We start with an antibody Fv sitting against a mostly helical face of its target, a cyclase from Chloroflexota. Every structure and binding outcome here is computed, not measured.

The target: MATLFVHHKVKDYAAWRKVFDDLTSMRTGYGCTGHKVFQSPNDPNEITIFTEWKNVDQAKAYATSSDLAEGMKNAGVMSQPDVAFLVEA

The starting design: VH: QVQLVQSGAEVKKPGSSVKVSCKASGYTFNTAAIHWVRQAPGQGLEWIGYITPAQGKAEYNQKFKDKATITADESTNTAYMELSSLRSEDTAVYYCARFRLTFDYWGQGTLVTVSS VL: DIQMTQSPSTLSASVGDRVTITCSASSSVSLLHWYQQKPGKAPKLLIYTASKLQSGVPARFSGSGSGTEFTLTISSLQPDDFATYYCHQNRNGRSTFGQGTKVEVK

Computed backbone of the complex, before any changes:
Amino acid sequence: MATLFVHHKVKDYAAWRKVFDDLTSMRTGYGCTGHKVFQSPNDPNEITIFTEWKNVDQAKAYATSSDLAEGMKNAGVMSQPDVAFLVEA
Amino acid sequence: QVQLVQSGAEVKKPGSSVKVSCKASGYTFNTAAIHWVRQAPGQGLEWIGYITPAQGKAEYNQKFKDKATITADESTNTAYMELSSLRSEDTAVYYCARFRLTFDYWGQGTLVTVSS
Amino acid sequence: DIQMTQSPSTLSASVGDRVTITCSASSSVSLLHWYQQKPGKAPKLLIYTASKLQSGVPARFSGSGSGTEFTLTISSLQPDDFATYYCHQNRNGRSTFGQGTKVEVK
């Protein structure tokens, strides 16, 4: 129904991925139905994440939550994320 | 205020089943997973699984995959856990807990006693 | 699954003592949580994400550590602090707890 796109650089993918995985129950609790994580072929620490949601409101609730901010605080995100809320055309 | 209220204690015979309820209030039910954790007498905490009410999807600790069935009813803000084929070693207090970043709110626990 | 090992299993202490409980993970975890449990009661969240104090928890509680080694500290033990303490991780949505540390009166 809806996709949340996030793109950013991280200090270390493996460390970031552990935090991302530690937050699985939080994401699914907000309504996440799946995810895919991609690394740039030129930089393994430049990552793009797609998370799937039943609707945009669930994705927005997650993306703007203080829970996500606190959980990701030590994940090593190095840049301002590019964020988009998408629906299939 | 967030509150999780569980159903009362149960005494069951081996081979039977039990369904424990966990009624949530004080928050939007579809914004958090509900997890189930058990504690046998004198023992530590053991994670069973969770449900995401937003999708009605449950995930399980492999140990409990054939023992527990976790469901939710959004119309009553209630999560359920059914335990089947009860054995004496299933005697424990069973907790539900809300998970957003942590297990921040817990139910009061439900004692399930399995004895002949 | 990530195994969590607490040390010590039981600790005898007096009011006013500094108490330290350790939690070791079998592989690196990013987020670690601590709970207090008293007999006949549900666990209560004390510390989340290794070092963040839950609202309403006294400042004498603190947490530290990263990777595989984490510590819960009570700077000056109070009568209300005799309880069992558990560490917890939830990587990939799969929770495991330490076996618990019982802090009892000396």

Numbering runs sequentially along each chain. The heavy chain covers the target from Ser25 to Tyr30 and reaches Asp67 and Glu70, while the light chain lies over target Lys18 and the acidic pair Asp21 and Asp22.

## Light-chain Q89T and N92F

Light-chain Gln89 only grazes target Asp22, while Asn92 shares a backbone hydrogen bond with target Asp21. Replacing both yields a binder predicted to grip far less firmly than the start. No reliable pose emerges, and we cannot say which replacement is responsible.

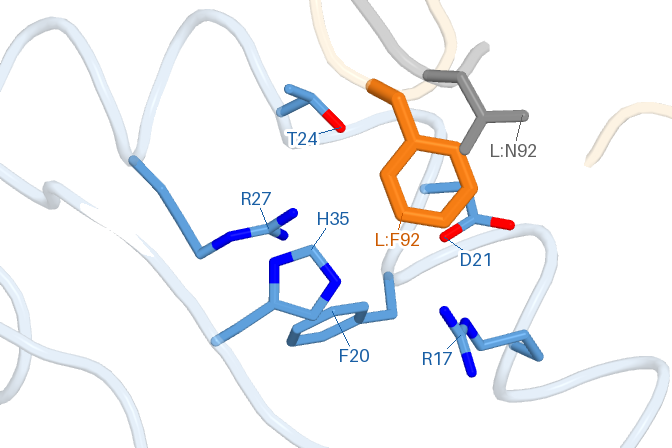
Light-chain N92F, laid onto the earlier pose near target Asp21 and Thr24, with the old side chain gray, the new one orange and target residues blue. In every panel, a dashed line is a polar contact in that particular model; the description keeps to bonds found in a majority of the models.

## Heavy-chain L101P and light-chain Y48E

Heavy-chain Leu101 rests on target Glu70 and Gly71, and light-chain Tyr48 also meets Glu70. When L101P and Y48E enter the starting design, predicted binding declines steeply. The pose is uncertain, but proline may distort the loop, or glutamate may repel Glu70.

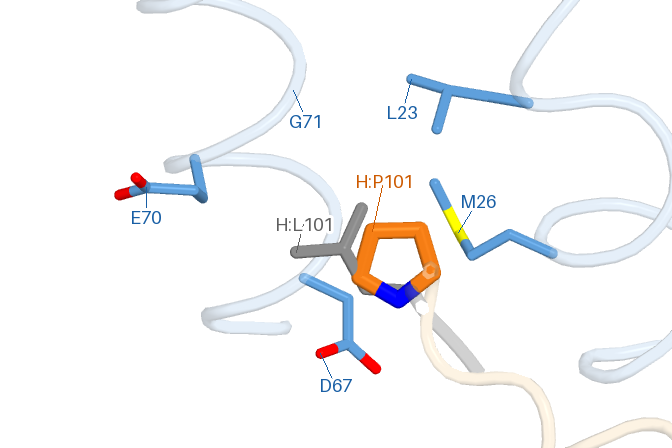
Heavy-chain L101P near target Glu70 and Gly71.

## Heavy-chain R100H

Heavy-chain Arg100 lies against target Asp67. The computed verdict on R100H is greatly reduced binding. Without a dependable pose, we can only suppose that histidine, shorter and mostly neutral, suits that acid poorly.

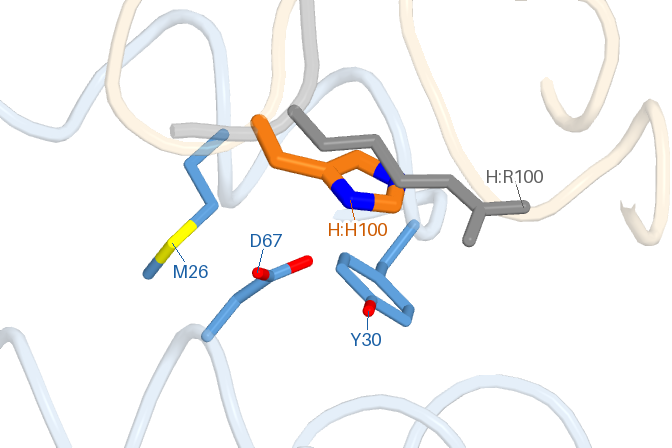
Heavy-chain R100H near target Tyr30 and Asp67.

## Heavy-chain F99L

Here we examine F99L, where heavy-chain Phe99 touches target Ser25 and Met26. Predicted binding is enhanced, and this variant becomes the current lead. Leucine keeps only the Ser25 contact, and contacts elsewhere are lost, so they don't explain the gain.

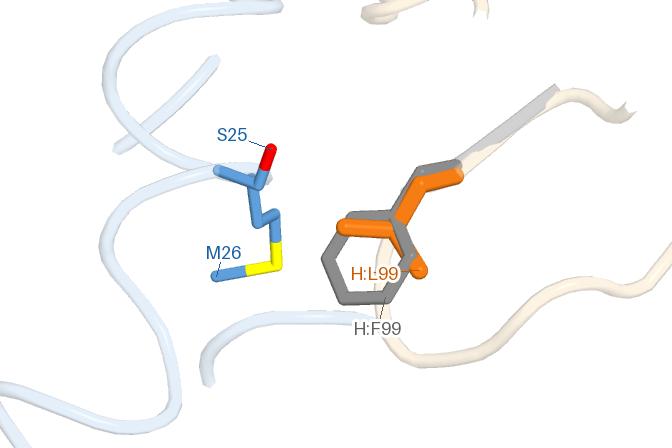
Heavy-chain F99L beside target Ser25 and Met26.

## Heavy-chain L101N and light-chain R91H

Heavy-chain Leu101 meets target Glu70 and Gly71, while light-chain Arg91 touches target Asp21 and forms a salt bridge with Asp22. With both replacements, the modelled hold loosens sharply. The asparagine shifts to target Leu23, the histidine finds no stable partner, and light-chain Tyr48 leaves Glu70. Either replacement could be to blame.

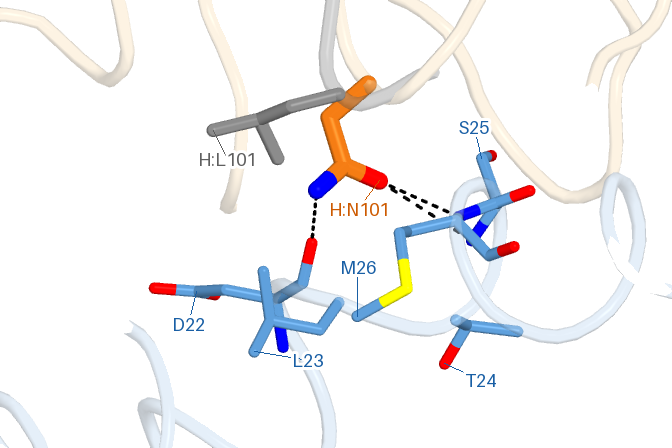
Heavy-chain L101N near target Leu23 and Met26, with the old binder laid onto the new pose.

## Heavy-chain T52R

Heavy-chain Thr52 sits against target Thr28. The prediction for T52R: probably a much worse binder. The variant has no trustworthy pose; perhaps arginine is too long for the space.

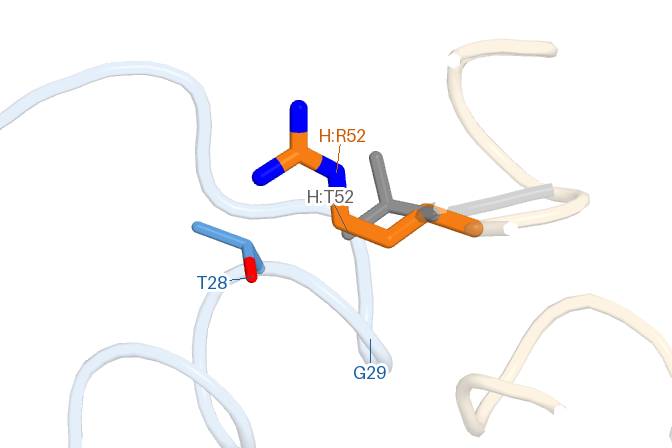
Heavy-chain T52R beside target Thr28 and Gly29.

## Light-chain R91Y

Back to light-chain Arg91 and its salt bridge with target Asp22. R91Y yields a binder expected to grip about as firmly as the current lead, which we keep. Tyrosine spreads across target Lys18, Asp21 and Asp22, possibly offsetting the loss of the bridge and of nearby contacts.

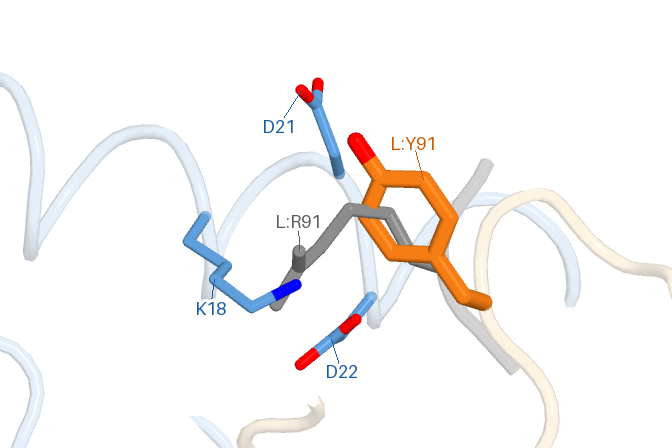
Light-chain R91Y with target Lys18, Asp21 and Asp22.

## Light-chain S30F

Light-chain Ser30 touches target Val19, and its backbone hydrogen-bonds to Asp22. When S30F is introduced into the current lead, predicted binding declines dramatically. We get no convincing pose, though a bulky ring could plausibly crowd the target helix.

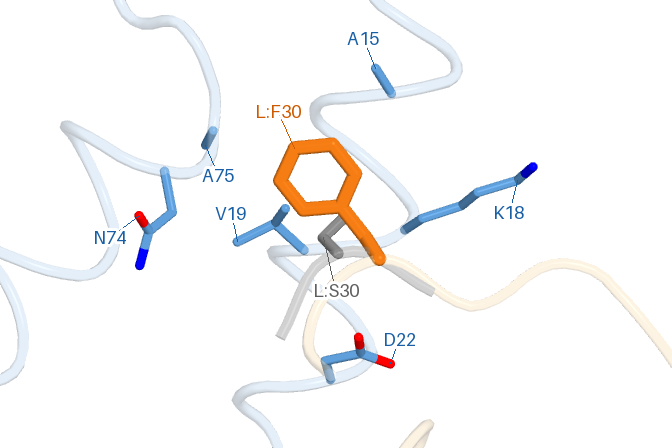
Light-chain S30F near target Val19, Asp22 and Asn74.

## Heavy-chain R100K

Now heavy-chain Arg100, against target Asp67, becomes lysine. The computed verdict is reduced binding. Yet lysine makes a salt bridge with Asp67 and a hydrogen bond to target Tyr30. Heavy-chain Ala54 does lose its backbone bond to target Lys54, but the contacts give no clear explanation.

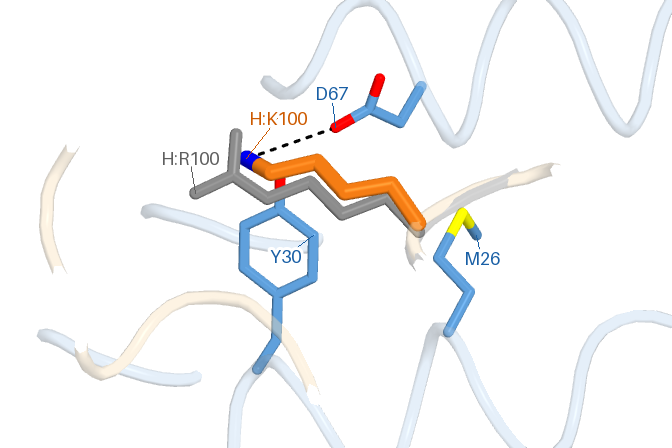
Heavy-chain R100K with target Tyr30 and Asp67.

## Heavy-chain A33Q

Here we examine A33Q, where heavy-chain Ala33 just brushes target Ser25 and Gly29. Modelled binding is enhanced, and A33Q joins F99L in the current lead. Glutamine rests on Ser25 and hydrogen-bonds to target Thr28, which heavy-chain Thr52 releases. The light chain also gains contacts with target Ser25 and Glu70. The longer side chain probably fills space that alanine leaves empty.

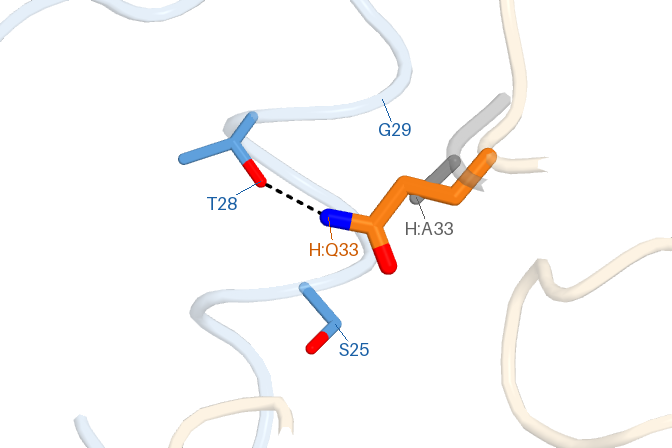
Heavy-chain A33Q beside target Ser25, Thr28 and Gly29.

## Heavy-chain Q33L and light-chain R91S

Heavy-chain Gln33 contacts target Ser25 and Thr28, and light-chain Arg91 pairs with target Asp22. With Q33L and R91S, the predicted hold tightens, and both enter the current lead. Leucine keeps the Ser25 contact without the Thr28 bond, and serine hydrogen-bonds to Asp22. The backbones of light-chain Ser28 and Ser30 gain bonds to target Lys18 and Asn74, respectively. The light chain may be seating better, although this variant alone cannot divide the credit.

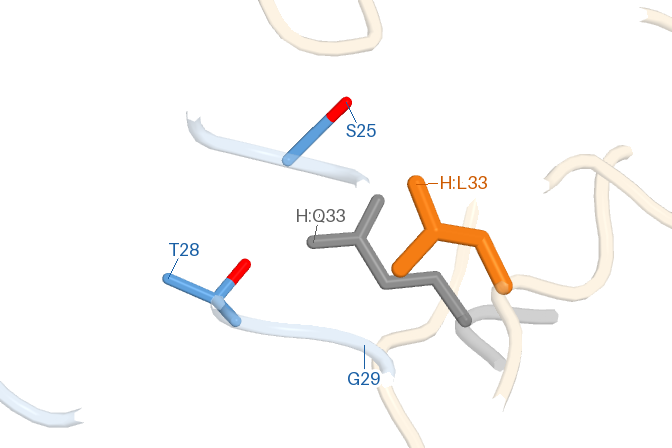
Heavy-chain Q33L beside target Ser25, Thr28 and Gly29.

## Light-chain L31R

Light-chain Leu31 nestles against target Asp22 and Leu23. By the prediction, L31R is probably a far worse binder. Arginine retains only Leu23, and those new backbone bonds to Lys18 and Asn74 disappear. A long, charged side chain seems to unsettle this loop, even with an acid nearby.

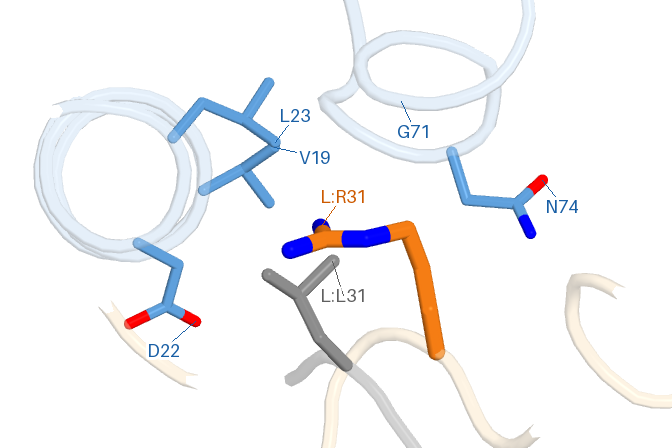
Light-chain L31R near target Asp22, Leu23 and Asn74.

## Light-chain S91R

Light-chain Ser91 hydrogen-bonds to target Asp22. Restoring arginine yields a binder predicted to grip far less firmly than the current lead. The salt bridge returns, but light-chain Ser28, Ser30 and Asn92 lose backbone bonds. This isolates position 91: alongside heavy-chain Leu33, serine is much preferred, probably because its small size lets the neighboring backbone reach the target.

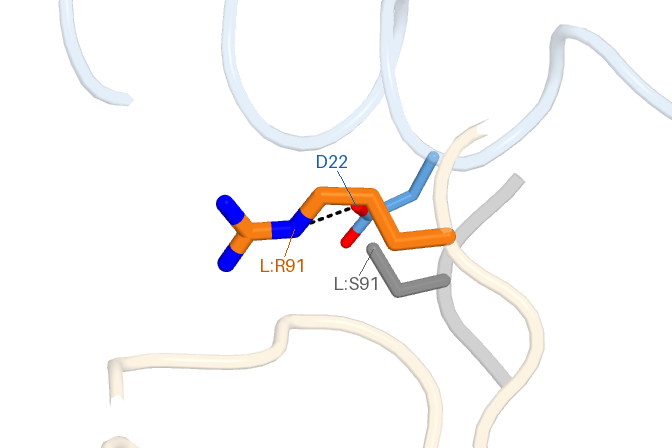
Light-chain S91R beside target Asp22.

## Heavy-chain A54N

Heavy-chain Ala54 bonds through its backbone to target Lys54. When A54N is introduced, computed binding holds roughly steady, and the current lead stays. Asparagine bonds instead to the backbone of target Thr28 and Gly29, apparently an even trade.

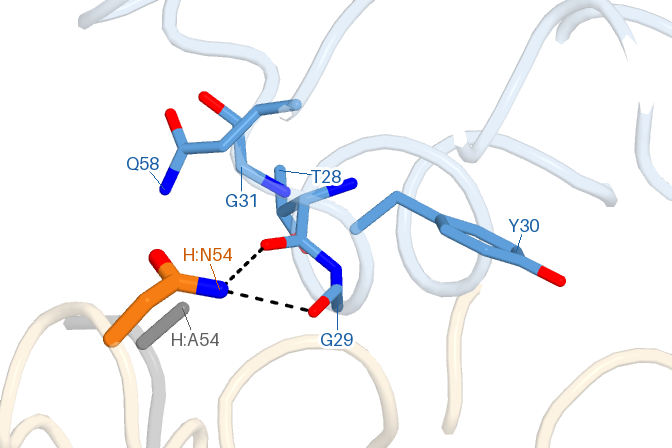
Heavy-chain A54N near target Thr28 and Gly29.

## Light-chain S91D

Again we take light-chain Ser91, the hydrogen-bond partner of target Asp22. The predicted verdict on S91D is severely reduced binding. Aspartate puts negative charge beside Asp22, and repulsion likely outweighs a salt bridge gained between light-chain Lys52 and target Glu70.

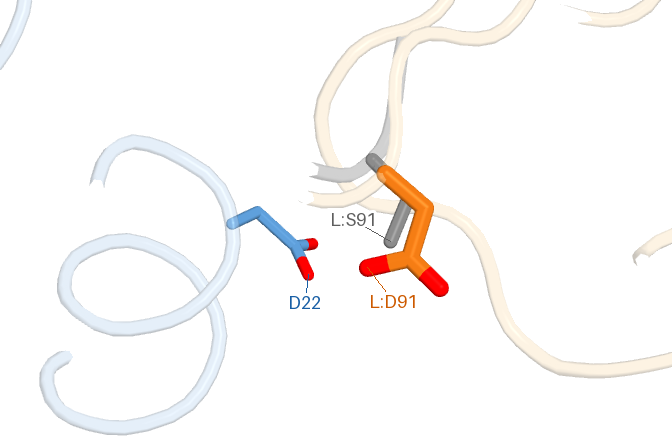
Light-chain S91D beside target Asp22.

## What this target wants

The best design carries heavy-chain A33L and F99L with light-chain R91S. It is predicted to bind far better than the start, with a confidently modelled interface.

Its sequence: VH: QVQLVQSGAEVKKPGSSVKVSCKASGYTFNTALIHWVRQAPGQGLEWIGYITPAQGKAEYNQKFKDKATITADESTNTAYMELSSLRSEDTAVYYCARLRLTFDYWGQGTLVTVSS VL: DIQMTQSPSTLSASVGDRVTITCSASSSVSLLHWYQQKPGKAPKLLIYTASKLQSGVPARFSGSGSGTEFTLTISSLQPDDFATYYCHQNSNGRSTFGQGTKVEVK

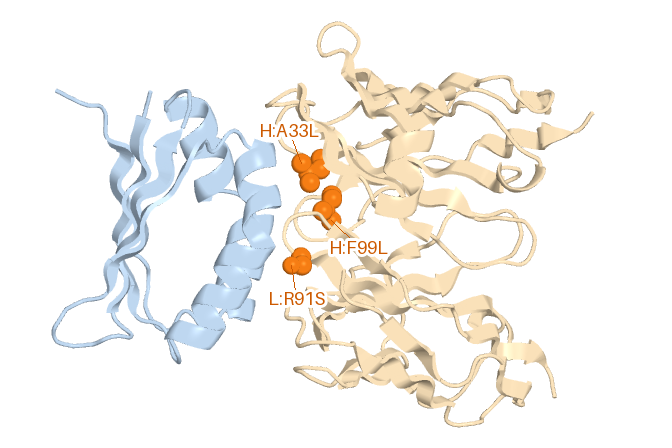
The final complex, with the target pale blue, the binder pale orange and side chains that differ from the start as orange spheres.

On the light chain, the predictions favor a close, hydrogen-bonded fit around target Asp22: small, neutral serines at 30 and 91, and leucine at 31 against target Leu23. Backbone bonds from light-chain Ser28, Ser30 and Asn92 support that fit.

On the heavy chain, they favor arginine over lysine or histidine at 100, facing target Tyr30 and Asp67, and leucine over phenylalanine at 99. Position 33 seems to want more than alanine against target Ser25, though leucine is not shown to beat glutamine. Position 54 accepts alanine or asparagine.

They argue against phenylalanine at light-chain 30, arginine at light-chain 31 or heavy-chain 52, and arginine or aspartate at light-chain 91. Despite the acids on this face, a salt bridge appears not to be worth having when it costs the surrounding backbone its bonds.